# Side-chain swaps in a minibinder against a DUF2384 domain-containing protein

The surface that the binder covered on its target, a DUF2384 domain-containing protein, combined helices bearing methionine and tryptophan side chains with loops offering exposed backbone. The 72-residue minibinder met it with helices 1 and 3.

Target sequence: MNYKRIFLAGPLERIRMVKEGLPAAQAKQIIADLDMPINTAGWLVHVPVSTFNRKVKNSEVLAPDVSERFLGLAKLIGQVQAMVEESGNPEGFNAKLWTARWLNEPLPAFGGAAPVELMDTMEGQALVSTTLARMQSGAYA

Starting binder sequence: SIEPRFQFLYEEIELAAKYADKEKAEELRRELEELERNRDSMSEAEVRARLKSLLRRAMFAMDEGIKRALQQ

Here is the predicted structure of the unmutated complex.
Amino acid sequence: MNYKRIFLAGPLERIRMVKEGLPAAQAKQIIADLDMPINTAGWLVHVPVSTFNRKVKNSEVLAPDVSERFLGLAKLIGQVQAMVEESGNPEGFNAKLWTARWLNEPLPAFGGAAPVELMDTMEGQALVSTTLARMQSGAYA
Amino acid sequence: SIEPRFQFLYEEIELAAKYADKEKAEELRRELEELERNRDSMSEAEVRARLKSLLRRAMFAMDEGIKRALQQ
Repeated sequence: MNYKRIFLAGPLERIRMVKEGLPAAQAKQIIADLDMPINTAGWLVHVPVSTFNRKVKNSEVLAPDVSERFLGLAKLIGQVQAMVEESGNPEGFNAKLWTARWLNEPLPAFGGAAPVELMDTMEGQALVSTTLARMQSGAYA
Repeated sequence: SIEPRFQFLYEEIELAAKYADKEKAEELRRELEELERNRDSMSEAEVRARLKSLLRRAMFAMDEGIKRALQQ
């Protein structure tokens, strides 16, 4: 999966991806890339693990709401990669590994929550993404 | 109070210190403190460039620390 491409895609293209549905196999790859615990994955998919595994086996797509949450995670990994590339040579940086660990770190910026706790809602995902982006834009309210 | 970009970066440097060489994290912290003290004599573009550079270095320090821990 090309995470940076997902991040750099226009909002209409990401909306189209959500409405078409994310292939369950791609969601499985995101879970693996983030080394995501089974309990965290469970509440993101909103279905029993056996149902998710069947969708992977049968090459099915996820419902739009689940797809949107996983595309948000993919977008975040892509954002991290893009941030490092914008400021210099990205060689040696593993955006998947960094994001996997960062998502689980409680931070004062998020009221003591870990970023992963915010990723199950679209408002939470926007807060995490905007917080990172403000370091580069200089735009601050 | 501290501008939010500075506050966030202090938090990221503290996180890097958890995974990385403490001397590297202390170096980043000292540089951020110096930037904060001197910001009134700098353009916004210069402050932004320095913050971007420090964030990148904190992210790399954390990533290197994570990789090193995984090799244990």

All structures and effects on binding described here, however reasonable they seem, were computed and not measured. Each variant was made from the running best and compared with it. Swaps always refer to the binder, and residues numbered 80 or higher belong to the target.

## Helix 1 beside target E105

The swap L15T was superior to the starting design by the score and became the running best. Leucine and threonine both rested against target E105. A small polar side chain may suit that charged neighbour better, although no new contact appeared to explain the gain.

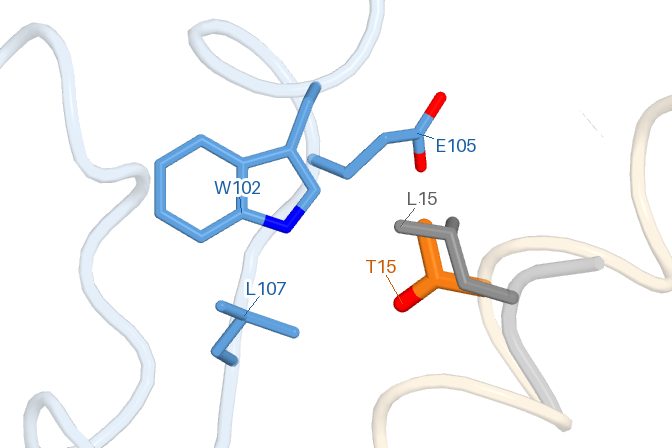
Binder L15T near target W102, E105 and L107, with the old side chain in gray, the new one in orange and target residues in blue. In every panel, a dashed line is a polar contact in that particular model; the text follows the consensus of the predictions, so the two can differ.

## The end of helix 3 and target G92

K67E was far inferior by the score. The lysine had donated a hydrogen bond to the backbone of target G92, whereas glutamate bonded to N94 and lay against L97. A carboxylate cannot donate to a backbone carbonyl, so leaving G92 without this partner may have contributed.

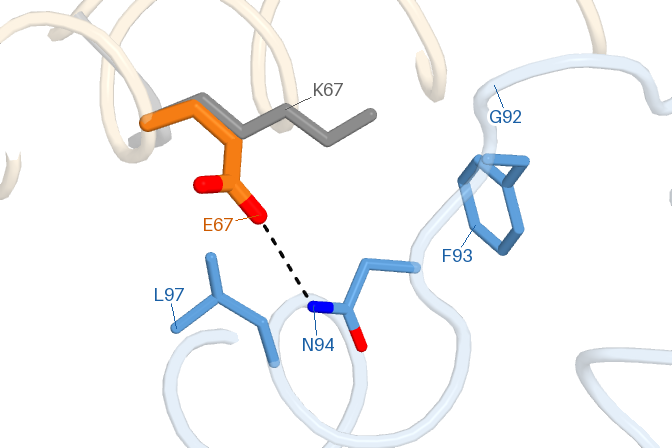
Binder K67E with target G92, F93, N94 and L97.

K67R also proved far inferior. Arginine kept the bond to target G92, so that bond alone was insufficient. Binder R56 lost its hydrogen bond to target S87, but the contacts did not clearly explain so large a drop.

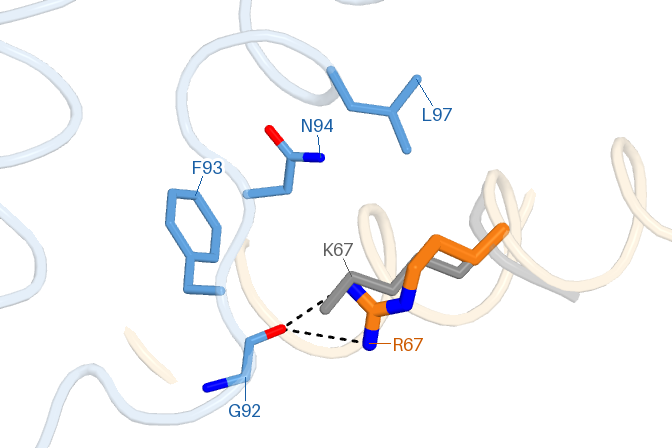
Binder K67R beside target G92, F93, N94 and L97.

With K67A, the variant was far inferior by the score, and lysine stayed in the running best. Alanine has no side-chain donor for target G92, and the binder could not be placed reliably.

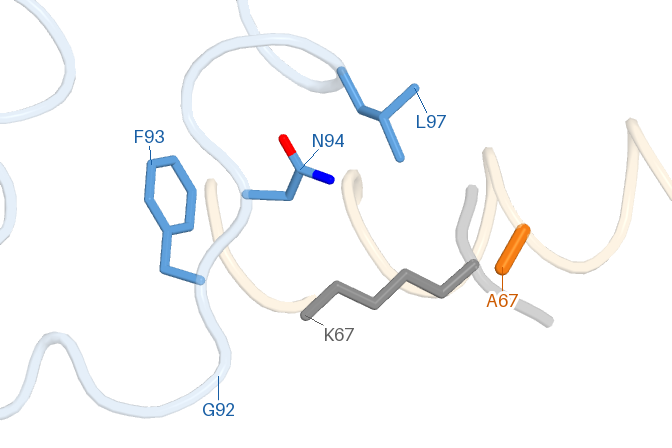
Binder K67A near target G92, F93, N94 and L97.

## The hydrophobic centre and its borders

Together, E12Y, R56F and M59E were far inferior by the score. No dependable binding mode emerged. Previously, binder E12 had hydrogen-bonded to target W102, R56 had bonded to S87 and the backbone of V84 and N89, and M59 had nestled among M83, V84, F93 and W98. Burying a charge in that oily patch was a plausible cost, though not an isolated one.

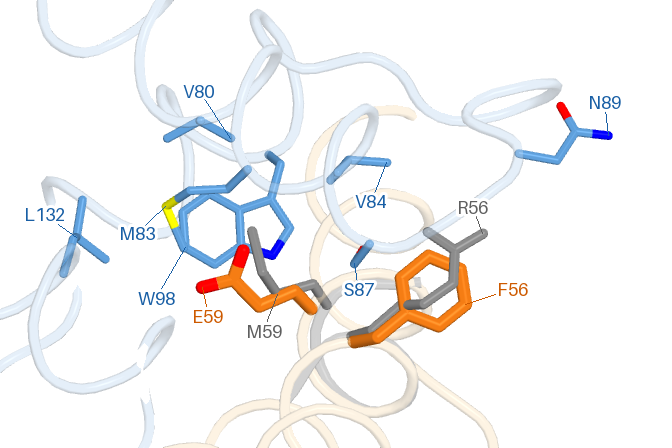
Binder M59E and R56F, laid onto the earlier design's pose, with target M83, V84, S87, N89 and W98.

The helix 1 variant P4L, R5L and K18E came out far inferior, with an uncertain placement. Binder P4 had only grazed target Y140, but R5 had hydrogen-bonded to the G138 backbone and K18 had formed a salt bridge with E105. Removing a donor and putting an acid near E105 could both have hurt.

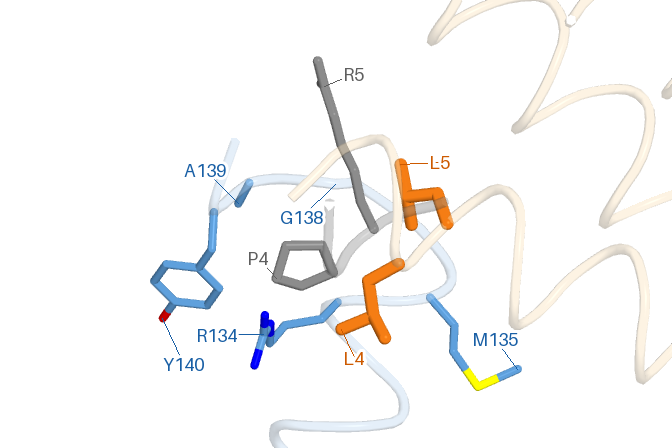
Binder R5L and P4L with target M135, G138 and Y140.

Combining L51E, L55H and D63L gave a far inferior score. Binder L51 had lacked a steady partner, L55 had leaned on target M135 and Q136, and D63 had touched F93 and bonded to the N94 backbone. The swaps inverted the polarity of these sites, a possible mismatch, but the resulting complex was too uncertain to inspect.

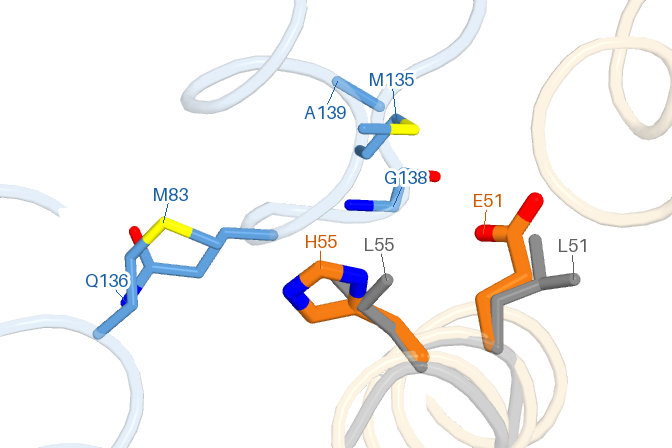
Binder L55H and L51E, overlaid on the earlier design's pose, with target M83, M135, Q136 and G138.

R56M, I66F and K67N were likewise far inferior by the score, and yielded no trustworthy arrangement. Methionine could not reproduce the arginine's hydrogen bonds around target S87, phenylalanine added bulk where I66 had met target L97 and R101, and asparagine was perhaps too short to reach G92. These effects could not be separated.

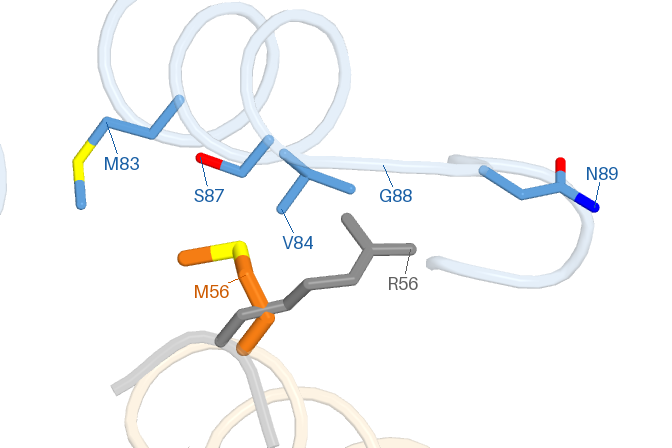
Binder R56M with target V84, S87, G88 and N89.

The variant carrying E12L, L51I and L55M was superior by the score, and all three swaps were carried forward. Position 12 traded its hydrogen bond to target W102 for nonpolar contact with W98 and M135. Binder I51 brushed M135, while M55 kept Q136 but left M135. Elsewhere, binder M59 gained a backbone hydrogen bond with target W98, and D63 ceased packing against N94. Better coverage of the hydrophobic centre was a likely reason, though no single swap could be credited.

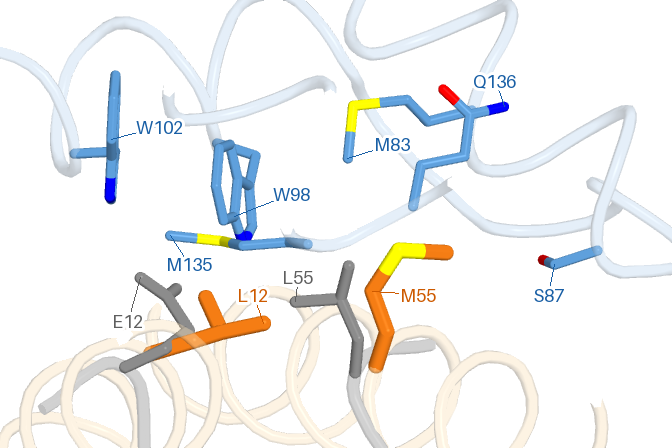
Binder L55M and E12L with target W98, W102, M135 and Q136.

## The target loops around the centre

R56H was about level with the running best by the score and was not retained. Like arginine, histidine hydrogen-bonded to target S87 and the backbone of V84 and N89, which may explain the tolerance. An added bond to the G88 backbone and a contact between binder F60 and target E91 brought no evident benefit.

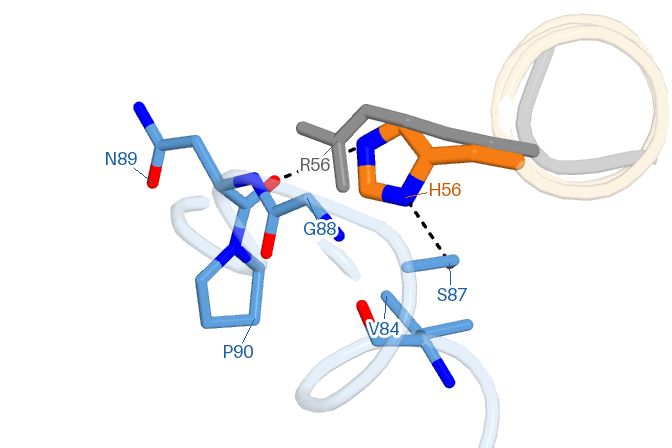
Binder R56H with target V84, S87, G88 and N89.

Y19E, M55L and D63G made a far inferior variant. Binder Y19 had hydrogen-bonded to target E105; glutamate instead formed a salt bridge with R101 but sat close to the like charge of E105. L55 regained target M135, while G63 lost the F93 contact and N94 bond and merely skimmed W98. The binder's K18 salt bridge, F8 contact with A109 and R56 bond to V84 also disappeared. Charge repulsion and a helix loosened by glycine were both possible causes.

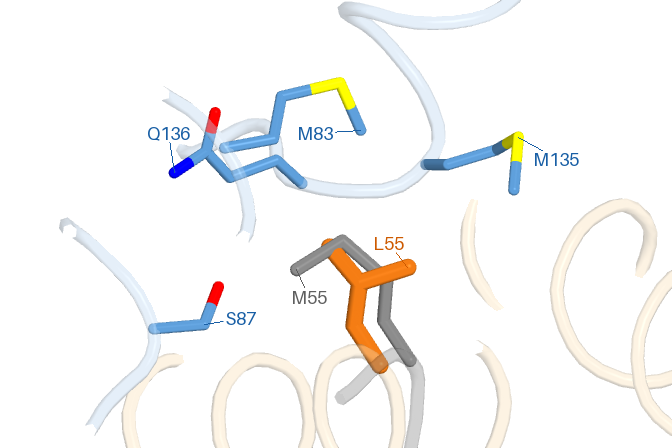
Binder M55L with target M83, S87, M135 and Q136.

By the score, E11L, R48S and M62P together were far inferior, and the binder's position was left unresolved. E11 and R48 had bonded to the backbone of target A109 and S137, respectively, and M62 had lain against W98, R101 and W102. Besides the loss of those side chains, proline may have distorted helix 3.

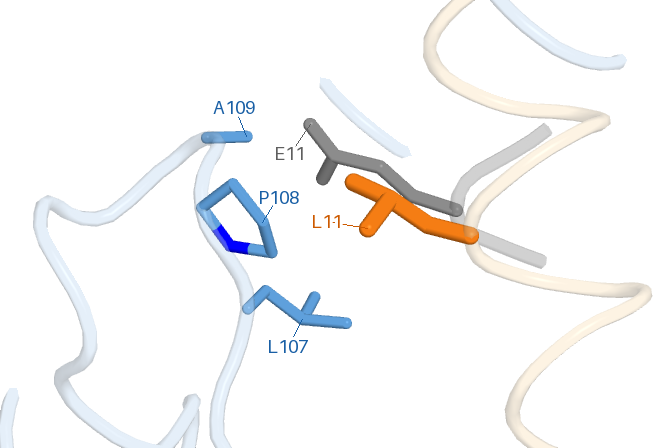
Binder E11L, laid onto the earlier design's pose, with target L107, P108 and A109.

I51F left the score essentially unchanged, so isoleucine stayed. The larger ring reached target G138 in place of a glancing contact with M135, suggesting that this peripheral site had room for bulk but little use for it.

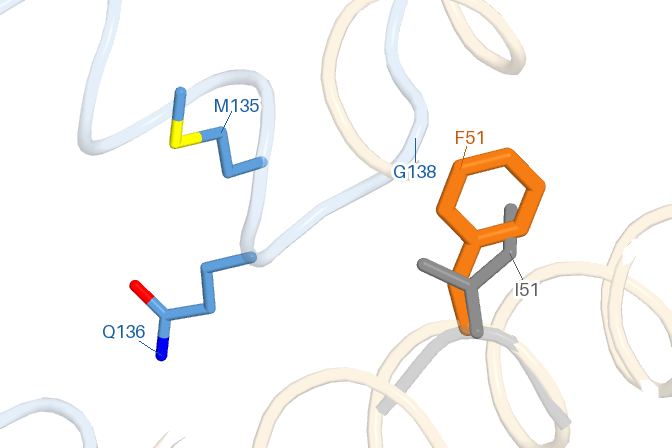
Binder I51F with target M135, Q136 and G138.

The swaps F8W, Y19K and F60H were far inferior by the score and produced no credible docked structure. Binder F8 had fitted among target A109, T131, R134 and M135, Y19 had engaged R101 and E105, and F60 had covered V84, P90 and F93. Crowding by tryptophan, loss of the tyrosine or a more polar ring at 60 might each have mattered.

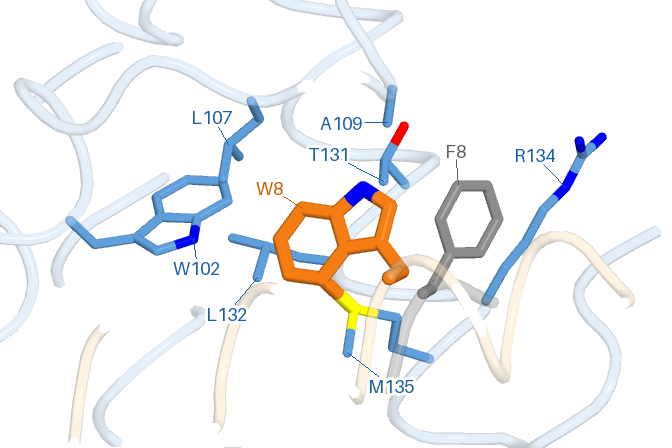
Binder F8W with target A109, T131, R134 and M135.

A variant with E11R, L12I and F60Y was also far inferior. Arginine lay along target L107 and P108 without the bond to the A109 backbone, isoleucine met W102 instead of W98 and M135, and tyrosine kept V84 and F93 but lost P90. Binder M55 gained target M135, but R5, F8 and Y19 lost packing against G138, R134 and E105, respectively, which suggested that helix 1 had shifted.

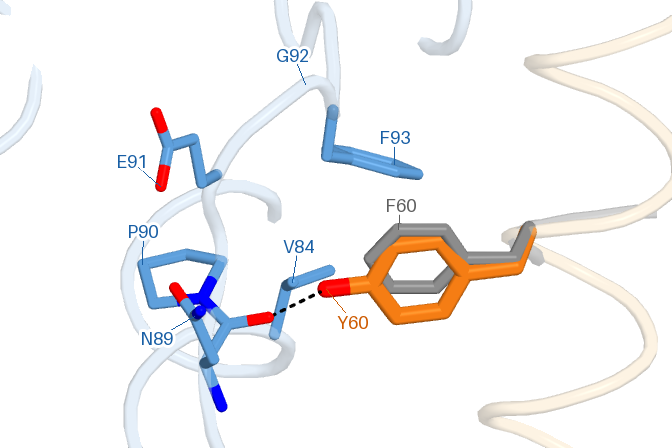
Binder F60Y with target V84, P90 and F93.

F8L, D63Q and K67E were superior by the score and entered the running best together. L8 kept target T131, R134 and M135 while releasing A109. Q63 retained the N94 backbone bond and added one to the backbone of G92, as E67 gave up that bond and only brushed L97. Binder F60 spread onto target E91 and G92, R56 exchanged its bonds to V84 and S87 for one to G88, and K52 left S87.

Unlike aspartate, glutamine can both donate and accept hydrogen bonds. It plausibly took over the lysine's role at G92, which would explain why K67E was tolerated here but not alone. D63Q was not tested separately.

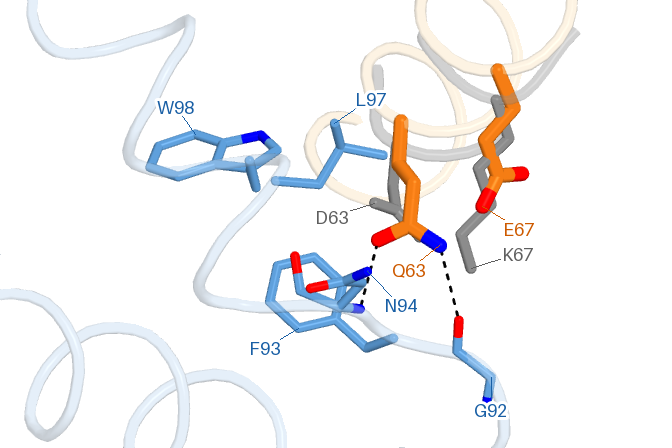
Binder D63Q and K67E with target G92, F93, N94 and L97.

I51M was neither superior nor inferior by the score and was not kept. Isoleucine by now rested on target G138, and methionine did the same. Small rearrangements seemed to balance out: binder R48 gained target A139 and R56 moved its bond from G88 to N89, while R5 lost Y140 and L12 lost M135.

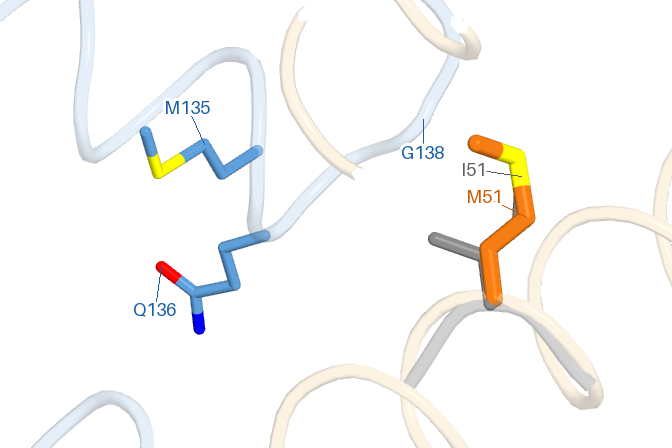
Binder I51M with target M135, Q136 and G138.

## The whole interface

The best design overall carried F8L, E12L, L15T, L51I, L55M, D63Q and K67E. It was far superior to the start by the score, and its interface was predicted with confidence.

Final binder sequence: SIEPRFQLLYELIETAAKYADKEKAEELRRELEELERNRDSMSEAEVRARIKSLMRRAMFAMQEGIERALQQ

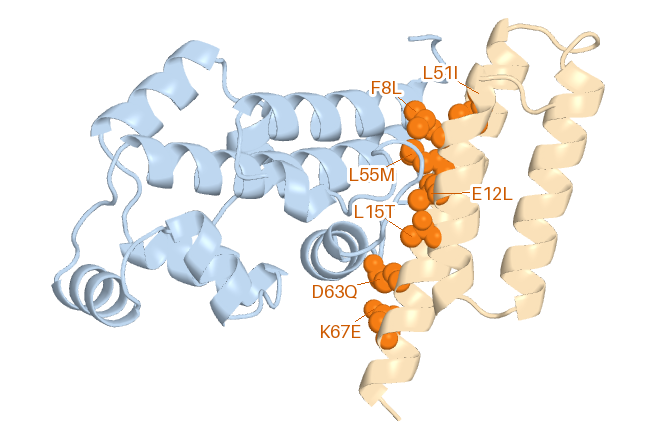
The final complex, with the target in pale blue, the binder in pale orange and side chains that differ from the start as orange spheres.

The predictions favored a nonpolar centre, with binder L8, L12, M55, M59, F60 and M62 covering target M83, V84, F93, W98 and M135. Around it, they favored polar side chains that reach target backbone: R5 to G138, E11 to A109, arginine or histidine at 56 near G88, and Q63 to G92 and N94. Target E105 was well matched by binder T15, K18 and Y19, while position 51 accepted several hydrophobic residues.

The predictions disfavored replacing K67 on its own. Less certainly, because the swaps came in groups, they argued against charge in the centre, acids facing E105, nonpolar replacements for the backbone-bonding residues, more polar rings at 60, and glycine or proline within helix 3.